Mutations in a minibinder against a MoaB/Mog domain-containing protein

The binder covers a largely hydrophobic surface of a MoaB/Mog domain-containing protein, formed by helices and neighbouring loops and edged with charged side chains.

Target sequence: MASRASAPPPGRNVTAGIIIVGDEILKGHTQDTNTYFLCRTLRSLGVQVCRVSVVPDEVATIAAEITSFSSRFTHVLTAGGIGPTHDDVTFEAAAQAFGDELKPHPELQAAIKALGKQGWEKLSLVPSSARLHYGTDPHTGRPFKFPLVSVRNVYLFPGIPELLRRVLEGLKGLFQNTAVQFHLRELYVAADEASIAPSWLRPRPTLDAGLAWVPTLTGAATTIR

Starting binder, 92 residues: GDDDDDDDDEDMTEEERERRRERRKKEIRELIEELKKLKKKIDNGDDDPNLSPEIMIVILMAGNRLLKFGLPDDPDARELLQLMMDVMFDDR

Predicted structure:
Amino acid sequence: MASRASAPPPGRNVTAGIIIVGDEILKGHTQDTNTYFLCRTLRSLGVQVCRVSVVPDEVATIAAEITSFSSRFTHVLTAGGIGPTHDDVTFEAAAQAFGDELKPHPELQAAIKALGKQGWEKLSLVPSSARLHYGTDPHTGRPFKFPLVSVRNVYLFPGIPELLRRVLEGLKGLFQNTAVQFHLRELYVAADEASIAPSWLRPRPTLDAGLAWVPTLTGAATTIR
Amino acid sequence: GDDDDDDDDEDMTEEERERRRERRKKEIRELIEELKKLKKKIDNGDDDPNLSPEIMIVILMAGNRLLKFGLPDDPDARELLQLMMDVMFDDR
Repeated sequence: MASRASAPPPGRNVTAGIIIVGDEILKGHTQDTNTYFLCRTLRSLGVQVCRVSVVPDEVATIAAEITSFSSRFTHVLTAGGIGPTHDDVTFEAAAQAFGDELKPHPELQAAIKALGKQGWEKLSLVPSSARLHYGTDPHTGRPFKFPLVSVRNVYLFPGIPELLRRVLEGLKGLFQNTAVQFHLRELYVAADEASIAPSWLRPRPTLDAGLAWVPTLTGAATTIR
Repeated sequence: GDDDDDDDDEDMTEEERERRRERRKKEIRELIEELKKLKKKIDNGDDDPNLSPEIMIVILMAGNRLLKFGLPDDPDARELLQLMMDVMFDDR
């Protein structure tokens, strides 16, 4: 059955795979809270998280997962391994997965020179086809000053949960399933017109469940939904 | 230089462990100072075209040091994280 190579219809089945990179996770030294946050957030955007994989800081292992996930899912989100040390190999693995080159970026090289830091040169190395995505703070409208890096359909997040959360919050539009967004808007309109507000209708305390149509808060519910 | 990536080195003396801890603490303080400089440029409305790449570089280094060296109860680690968020997201 070779028909799996066909792109899915737009806006219907948006899927994701998550790759958590880090020996510290596999050794039990650091709790993985990123998976939970990513799954909840992507679900709220109408994205089905199909698989989560935790991998060591090894180029070949990460690249194999990237290759597998990239061909199977609409989006691939990685977390970790983008820092300055030789153990931070996620950019190299992404380059290997796609036959891309890991190359010094002139602007990053210039920045390292301007900072006057010796030994930071590895941080200038990004896949040659990398794209940079600057998000927007949803509360202030100001652009974020730290980019999310992508290669093909793979989005390479930092591993620190606070950073990952804020980067994703400013860039939810990259992952929003437009079909789901349309359905949520239809539910809000129908509920407002009904105006019958029985308490059992408004407080859906299971708003973590499913693609509940709700709310960035149309009623008493505190989440989601 | 001061690459102390392996916390599992069983051959280290206690004296060597103490020197490693002091180097790591110094690195965190230096990153705090770099972020303060960047924050000042942001607060002054500096339109330097190199500012975003500098922010990315310092944030990646700081993030790595927090993951590798940061202790949850360390005031310097908390200050570093807070400054990272202030610089990246211009939170006032």

The binder's second helix lies across target Leu108, Ile112, Leu115, Trp120, Leu123 and Phe146. Its third helix meets target Glu162, Leu163 and Arg166, while its first reaches Lys117, Trp120 and Lys145. All structures are computed, and every statement about binding rests on a prediction of interface quality rather than a measurement. Each mutant is built on and compared with the baseline, the best design up to that point. Mutations always refer to binder residues.

(1) Glu54Lys is predicted to improve binding. In the second helix, Glu54 rests against target Ala111 and Leu115; lysine keeps these contacts and adds Ala114. Nearby, binder Pro53 gains contact with target Leu108 and Ala111, and binder Ser52 forms a hydrogen bond to target Tyr134. The lysine makes no salt bridge, so any benefit may come from its longer aliphatic stem or a small shift of the helix in this particular background. The mutant becomes the baseline.

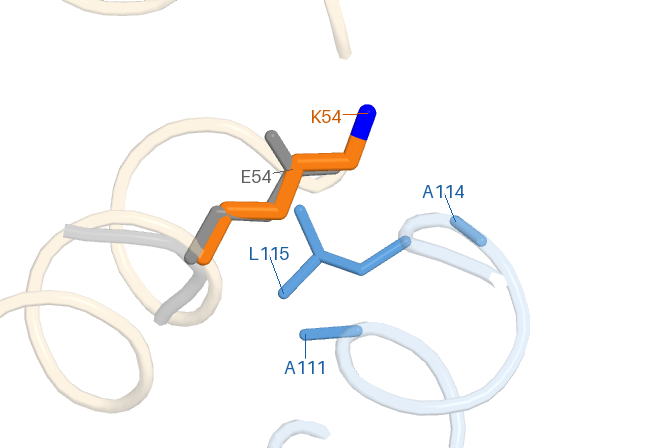
Glu54Lys beside target Ala111, Ala114 and Leu115, with the old side chain in gray, the new one in orange and target residues in blue. The close-ups each come from a single predicted structure, whose polar contacts are dashed; the discussion ignores those that don't recur across predictions.

(2) Pro72Tyr leaves predicted binding about the same. Neither residue at this loop position makes lasting contact with the target. Elsewhere, binder Leu67 loses contact with target Ile160, and binder Asp91 loses a salt bridge to target Arg166, at no evident cost. Proline is retained.

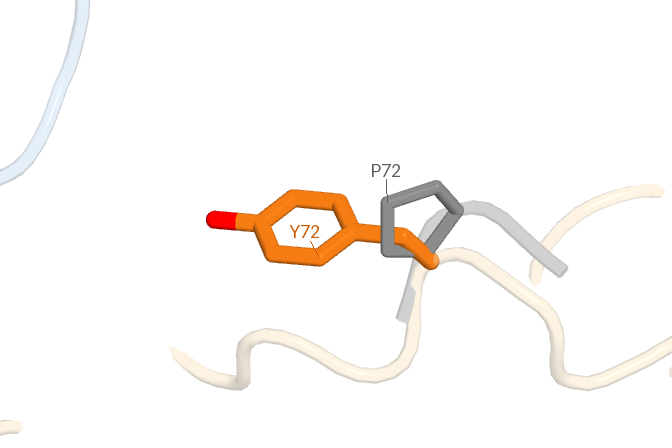
Pro72Tyr, with no target residue near enough to be drawn.

(3) Leu67Trp ranks level with the baseline. Leu67, in the second helix, touches target Ile160. The larger indole also reaches Glu24, Thr30 and Gly159 and forms a hydrogen bond to Glu24. These additions bring no predicted gain, perhaps because they lie at the rim of the interface, and the mutation is not kept.

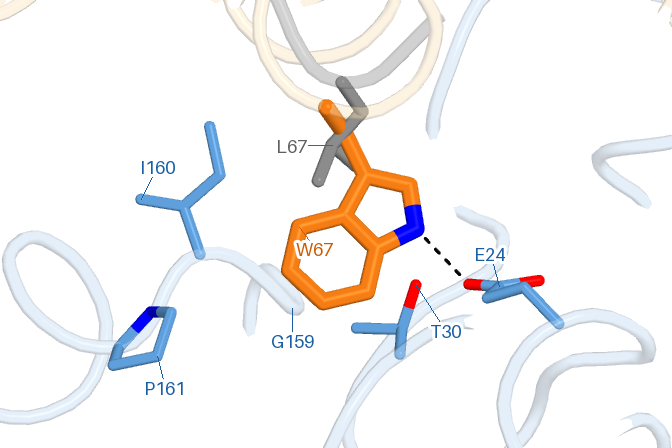
Leu67Trp with target Glu24, Thr30, Gly159, Ile160 and Pro161.

(4) Asp5Tyr/Leu66Ala is predicted to impair binding. Position 5, in the acidic N-terminal loop, has no persistent target contact as either residue. Leu66, in the second helix, lies against target Ile160, and alanine loses that contact. Hydrogen bonds from binder Ser52 to target Tyr134 and from binder Asn64 to target Asp88 also disappear. The lost hydrophobic packing is a plausible cause, although neither mutation is tested alone. Both are discarded.

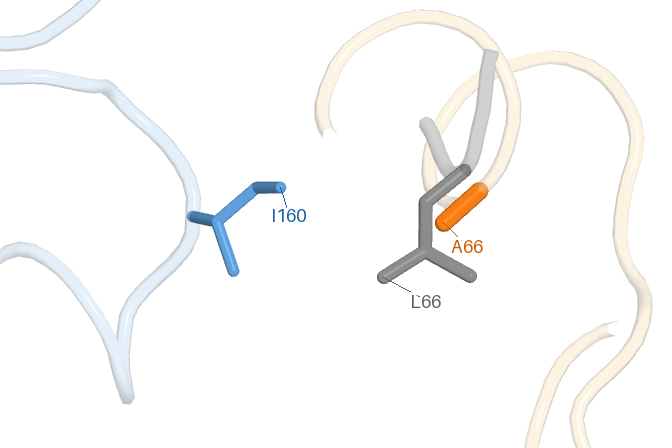
Leu66Ala next to target Ile160.

(5) Met56Phe/Ile57Val gives a predicted gain. Both positions lie in the second helix, at the centre of the interface. Met56 contacts target Phe146 and Pro147, whereas phenylalanine also reaches Phe91, Leu108 and Val149. Valine at 57 gives up the isoleucine's contacts with target Leu108 and Leu115 but keeps Ile112, Trp120 and Leu123.

Binder Val58 now touches target Trp120, and binder Met88 adds a backbone hydrogen bond with target Phe146, while the bond from binder Ser52 to target Tyr134 is lost. The aromatic ring may fill the hydrophobic pocket more completely while its smaller neighbour lets the helix settle, but their contributions cannot be separated. The pair is carried into the new baseline.

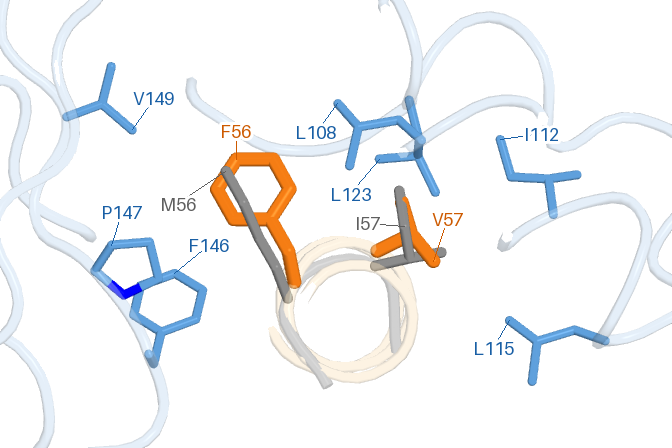
Met56Phe/Ile57Val among target Leu108, Ile112, Leu115, Leu123, Phe146, Pro147 and Val149.

(6) For Leu67Arg, the prediction is essentially unchanged. In the current baseline, Leu67 has no stable target contact. Arginine forms salt bridges with target Glu24 and Asp88, and binder Asp7 pairs with target Lys27. The charges are complementary, but exposed ion pairs may barely repay the cost of displacing water. As with tryptophan, extra contacts here do not raise the ranking, and leucine stays.

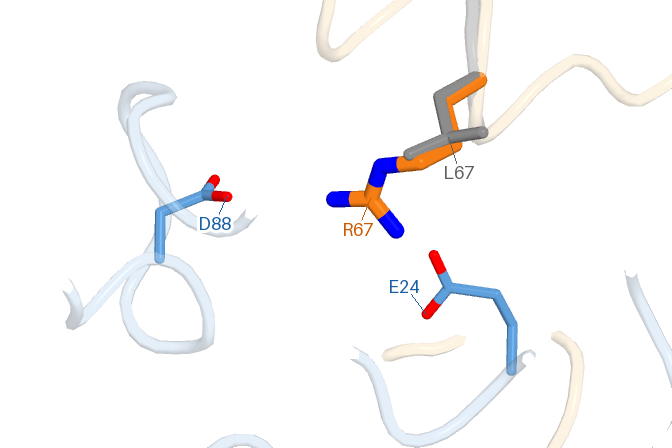
Leu67Arg with target Glu24 and Asp88.

(7) Leu60Asn produces neither a predicted gain nor a loss. In the second helix, Leu60 sits against target Ile82, Leu123 and Phe146, and asparagine keeps only Phe146. A polar amide would normally suit such hydrophobic surroundings poorly, so the contacts do not explain this tolerance. The baseline keeps leucine.

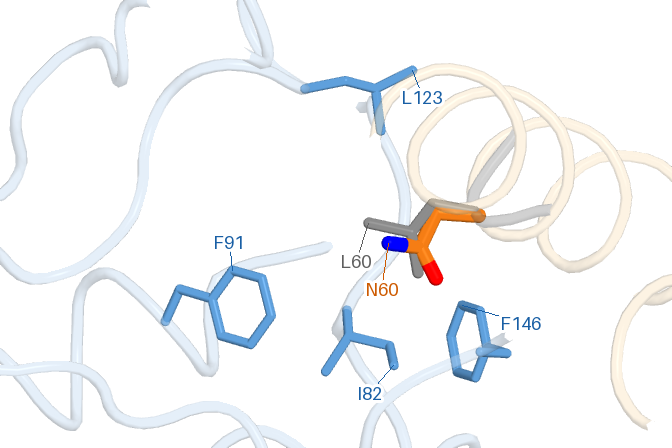
Leu60Asn among target Ile82, Phe91, Leu123 and Phe146.

(8) Asn50Leu ranks alongside the baseline. Asn50, in the loop before the second helix, only grazes target Ala110, Ala111 and Ala114. Leucine makes firmer contact with Ala110, but a lone methyl group probably offers too little surface to matter. The mutation is not adopted.

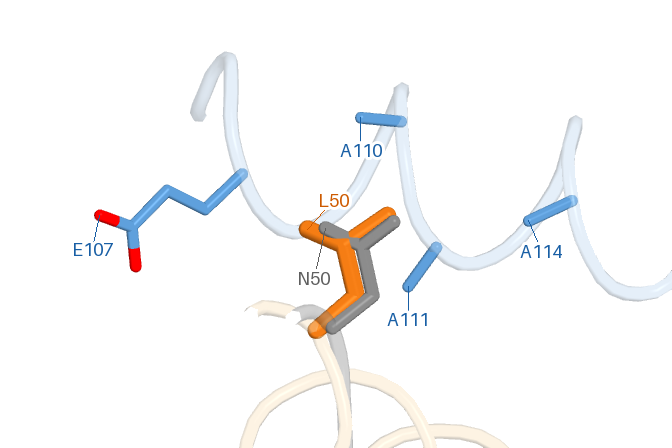
Asn50Leu near target Glu107, Ala110, Ala111 and Ala114.

(9) Lys54Glu, which restores the starting residue, has no appreciable effect on predicted binding. Glutamate loses target Ala114 but still lies against Ala111 and Leu115. The advantage of lysine in the first mutant therefore does not reappear here, possibly because Phe56 and Val57 now seat the helix well enough without it. Lys54 remains in the baseline.

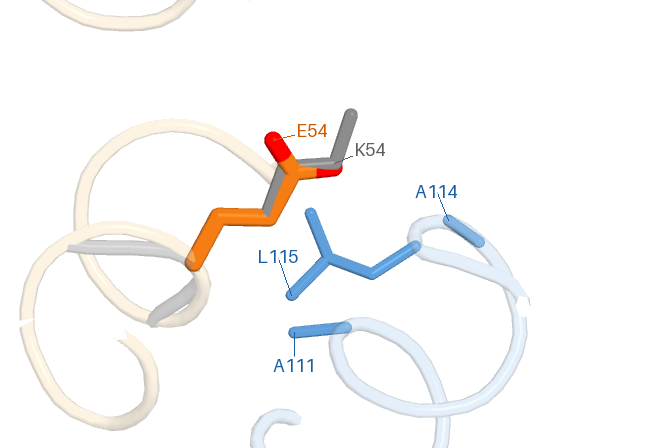
Lys54Glu beside target Ala111, Ala114 and Leu115.

(10) Glu34Leu/Lys54Glu is also predicted to bind about as well as the baseline. Glu34, in the first helix, both touches target Lys117 and forms a salt bridge with it; leucine preserves only the nonpolar contact. Position 54 again loses target Ala114. Since Lys54Glu alone is neutral, the salt bridge appears dispensable. Neither mutation is kept.

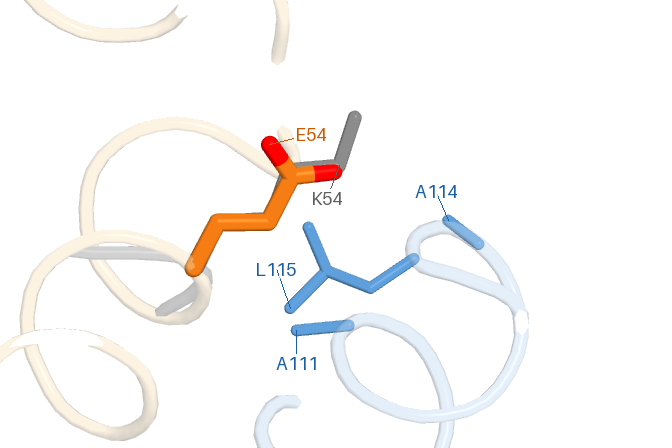
Lys54Glu, from the double mutant, with target Ala111, Ala114 and Leu115.

(11) Asp6Lys/Pro49Ala does not shift the ranking appreciably. Neither original loop residue contacts the target consistently. Lys6 just brushes target His29, and Ala49 gains no lasting contact, so the pair adds almost nothing to the interface. The baseline stands.

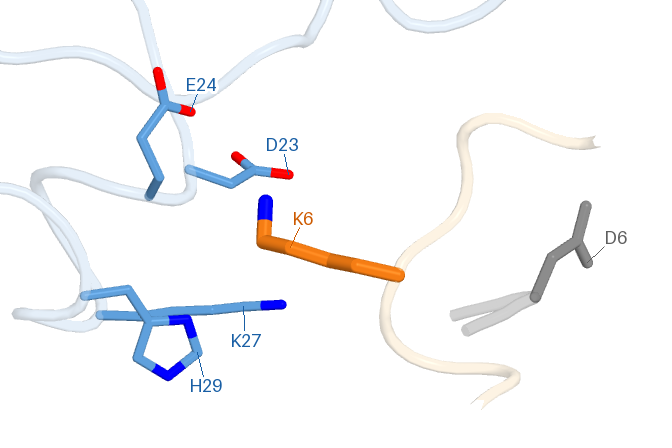
Asp6Lys near target Asp23, Glu24, Lys27 and His29, with the old binder overlaid on the new pose.

(12) With Gln82Lys, predicted binding holds steady. The position belongs to the third helix, but neither side chain engages the target, which presumably leaves the added positive charge without a partner. Glutamine is retained.

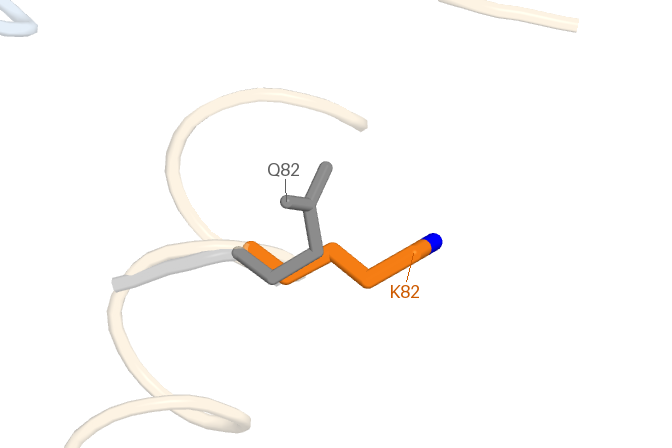
Gln82Lys, with no target residue within drawing range.

(13) Asp91Glu is neutral in the prediction. In the C-terminal loop, Asp91 forms a salt bridge with target Arg166 but also lies close to the like-charged target Asp137. The longer glutamate keeps the bridge and avoids that approach. Any repulsion relieved seems to be minor, and the mutation is not carried forward.

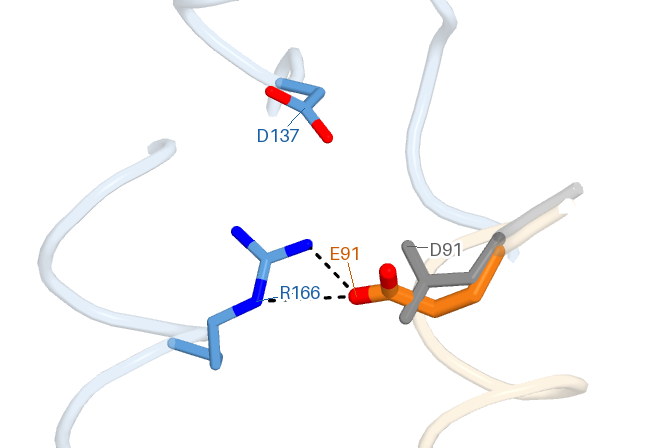
Asp91Glu with target Asp137 and Arg166.

(14) Lys54Glu/Asn64Ser ranks about even with the baseline. Glutamate once more gives up target Ala114. Asn64, in the second helix, touches target Pro84 and forms a hydrogen bond to Asp88; the shorter serine keeps only Pro84. The interface appears to absorb both losses, and the baseline is unchanged.

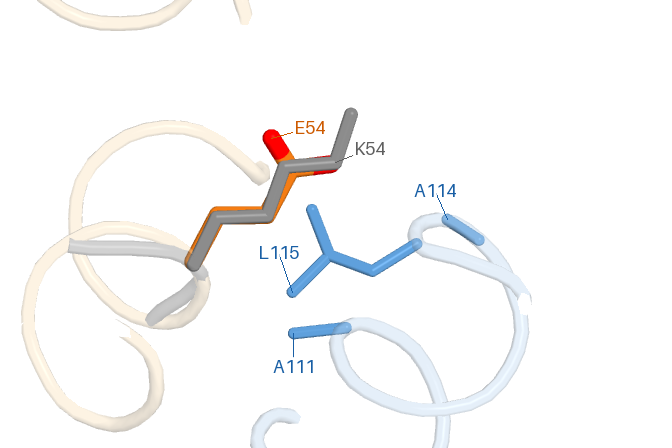
Lys54Glu, from the mutant that also carries Asn64Ser, beside target Ala111, Ala114 and Leu115.

(15) Asn64Ser alone likewise makes no clear difference to predicted binding. Serine again stays against target Pro84 without bonding to Asp88. This suggests that loss of the same hydrogen bond is not enough to explain the lower rank of Asp5Tyr/Leu66Ala. Asparagine stays.

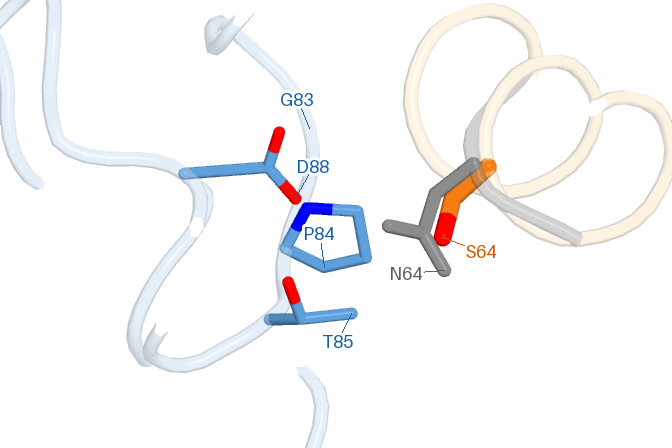
Asn64Ser with target Gly83, Pro84, Thr85 and Asp88.

(16) Arg92Lys leaves the ranking much as it was. The C-terminal Arg92 lies against target Arg142, bringing two positive charges together, whereas lysine makes no sustained contact. The salt bridge from binder Lys68 to target Asp87 is also lost. Reduced repulsion may offset the lost contacts, or all of them may contribute little. The mutation is dropped.

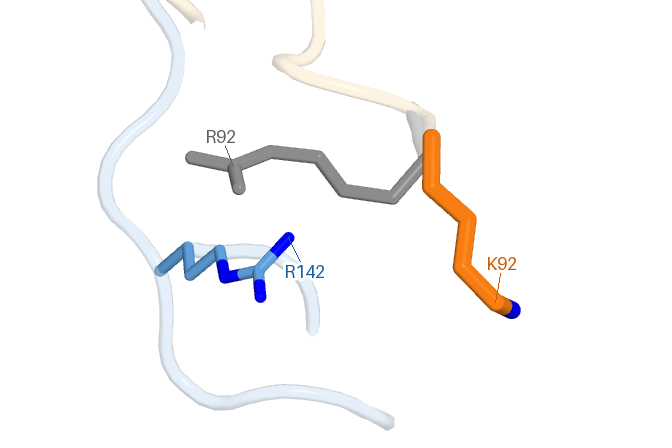
Arg92Lys next to target Arg142.

(17) Val57Tyr causes a large predicted loss. Val57 fits against target Ile112, Trp120 and Leu123, and tyrosine additionally contacts Leu108, Ala111 and Leu115. Binder Leu67 picks up target Gly159, but contacts break between binder Ile42 and target Lys145, binder Pro53 and target Glu107, and binder Phe56 and target Phe91.

The site accommodates isoleucine or valine, so the bulky phenol probably crowds it and displaces the helix, and may also bury a hydroxyl group in nonpolar surroundings. Valine is kept.

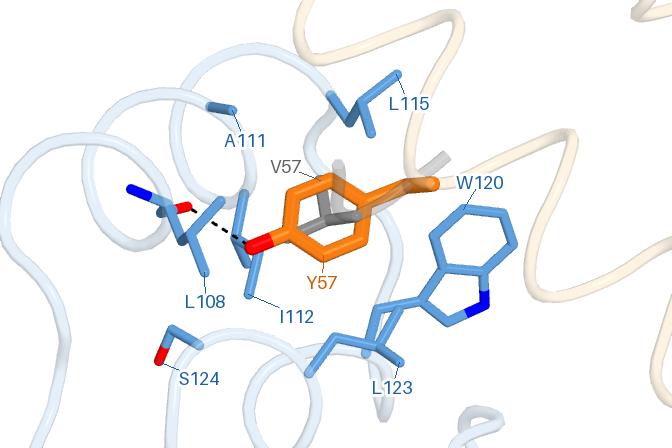
Val57Tyr among target Leu108, Ala111, Ile112, Leu115, Trp120, Leu123 and Ser124.

(18) Leu60Phe/Asp90Glu ranks lower than the baseline. Phenylalanine at 60 keeps target Ile82 and Phe146 but loses Leu123. In the C-terminal loop, Glu90 still touches target Lys145 and replaces the aspartate's backbone hydrogen bond to Arg142 with salt bridges to Arg142 and Lys145. Binder Val57 and Met84 gain contact with target Leu108 and Leu163, respectively.

However, binder Phe56 loses target Phe91 and Phe146, and binder Met88 loses its backbone hydrogen bond with Phe146. Because asparagine is tolerated at 60 without touching Leu123, crowding by the new ring is a likelier explanation than that missing contact. An effect of Asp90Glu cannot be excluded, and neither mutation is retained.

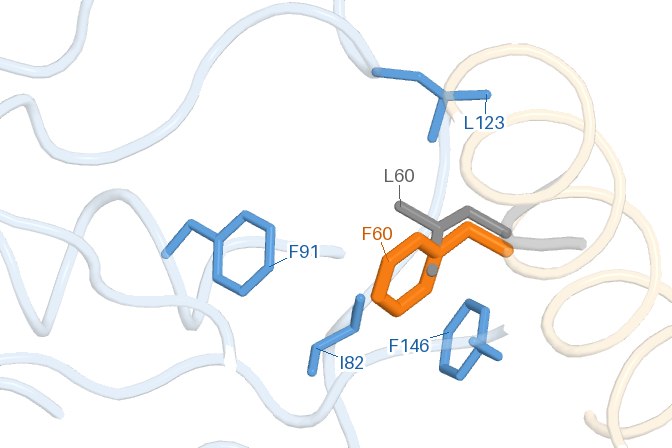
Leu60Phe among target Ile82, Phe91, Leu123 and Phe146.

The best design overall carries Glu54Lys/Met56Phe/Ile57Val. It ranks far higher than the starting binder, and its interface is predicted with confidence.

Final binder: GDDDDDDDDEDMTEEERERRRERRKKEIRELIEELKKLKKKIDNGDDDPNLSPKIFVVILMAGNRLLKFGLPDDPDARELLQLMMDVMFDDR

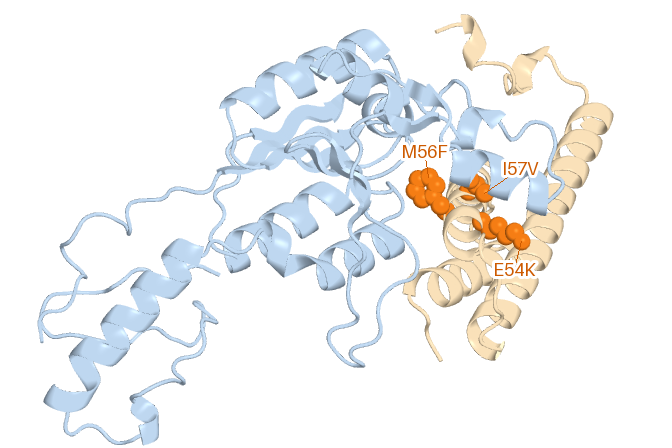
The final complex, with the target in pale blue, the binder in pale orange and the side chains that differ from the start as orange spheres.

Against this target, the predictions favor a closely fitted hydrophobic face on the binder's second helix. The preferred combination places phenylalanine at 56, in the pocket lined by target Phe91, Leu108, Phe146, Pro147 and Val149, beside a small branched aliphatic residue at 57, against target Ile112, Trp120 and Leu123. Leucine is best kept at 66, against target Ile160, though the evidence comes from a double mutant. Position 60 accepts leucine or asparagine, and lysine at 54 is favored only before positions 56 and 57 change. Binder Met61, Met85, Met88 and Phe89 extend the modelled hydrophobic contact, with Met88 also bonding to the backbone of target Lys145 and Phe146, but these positions are untested.

The predictions disfavor tyrosine at 57 and, less certainly, phenylalanine at 60; both mutants pull binder Phe56 away from target Phe91. Adding or removing polar contacts at binder positions 34, 64 and 67, or adjusting charged residues at 91 and 92, changes little. Side chains that fit the central hydrophobic surface without crowding it are expected to matter more than additional contacts around its edge.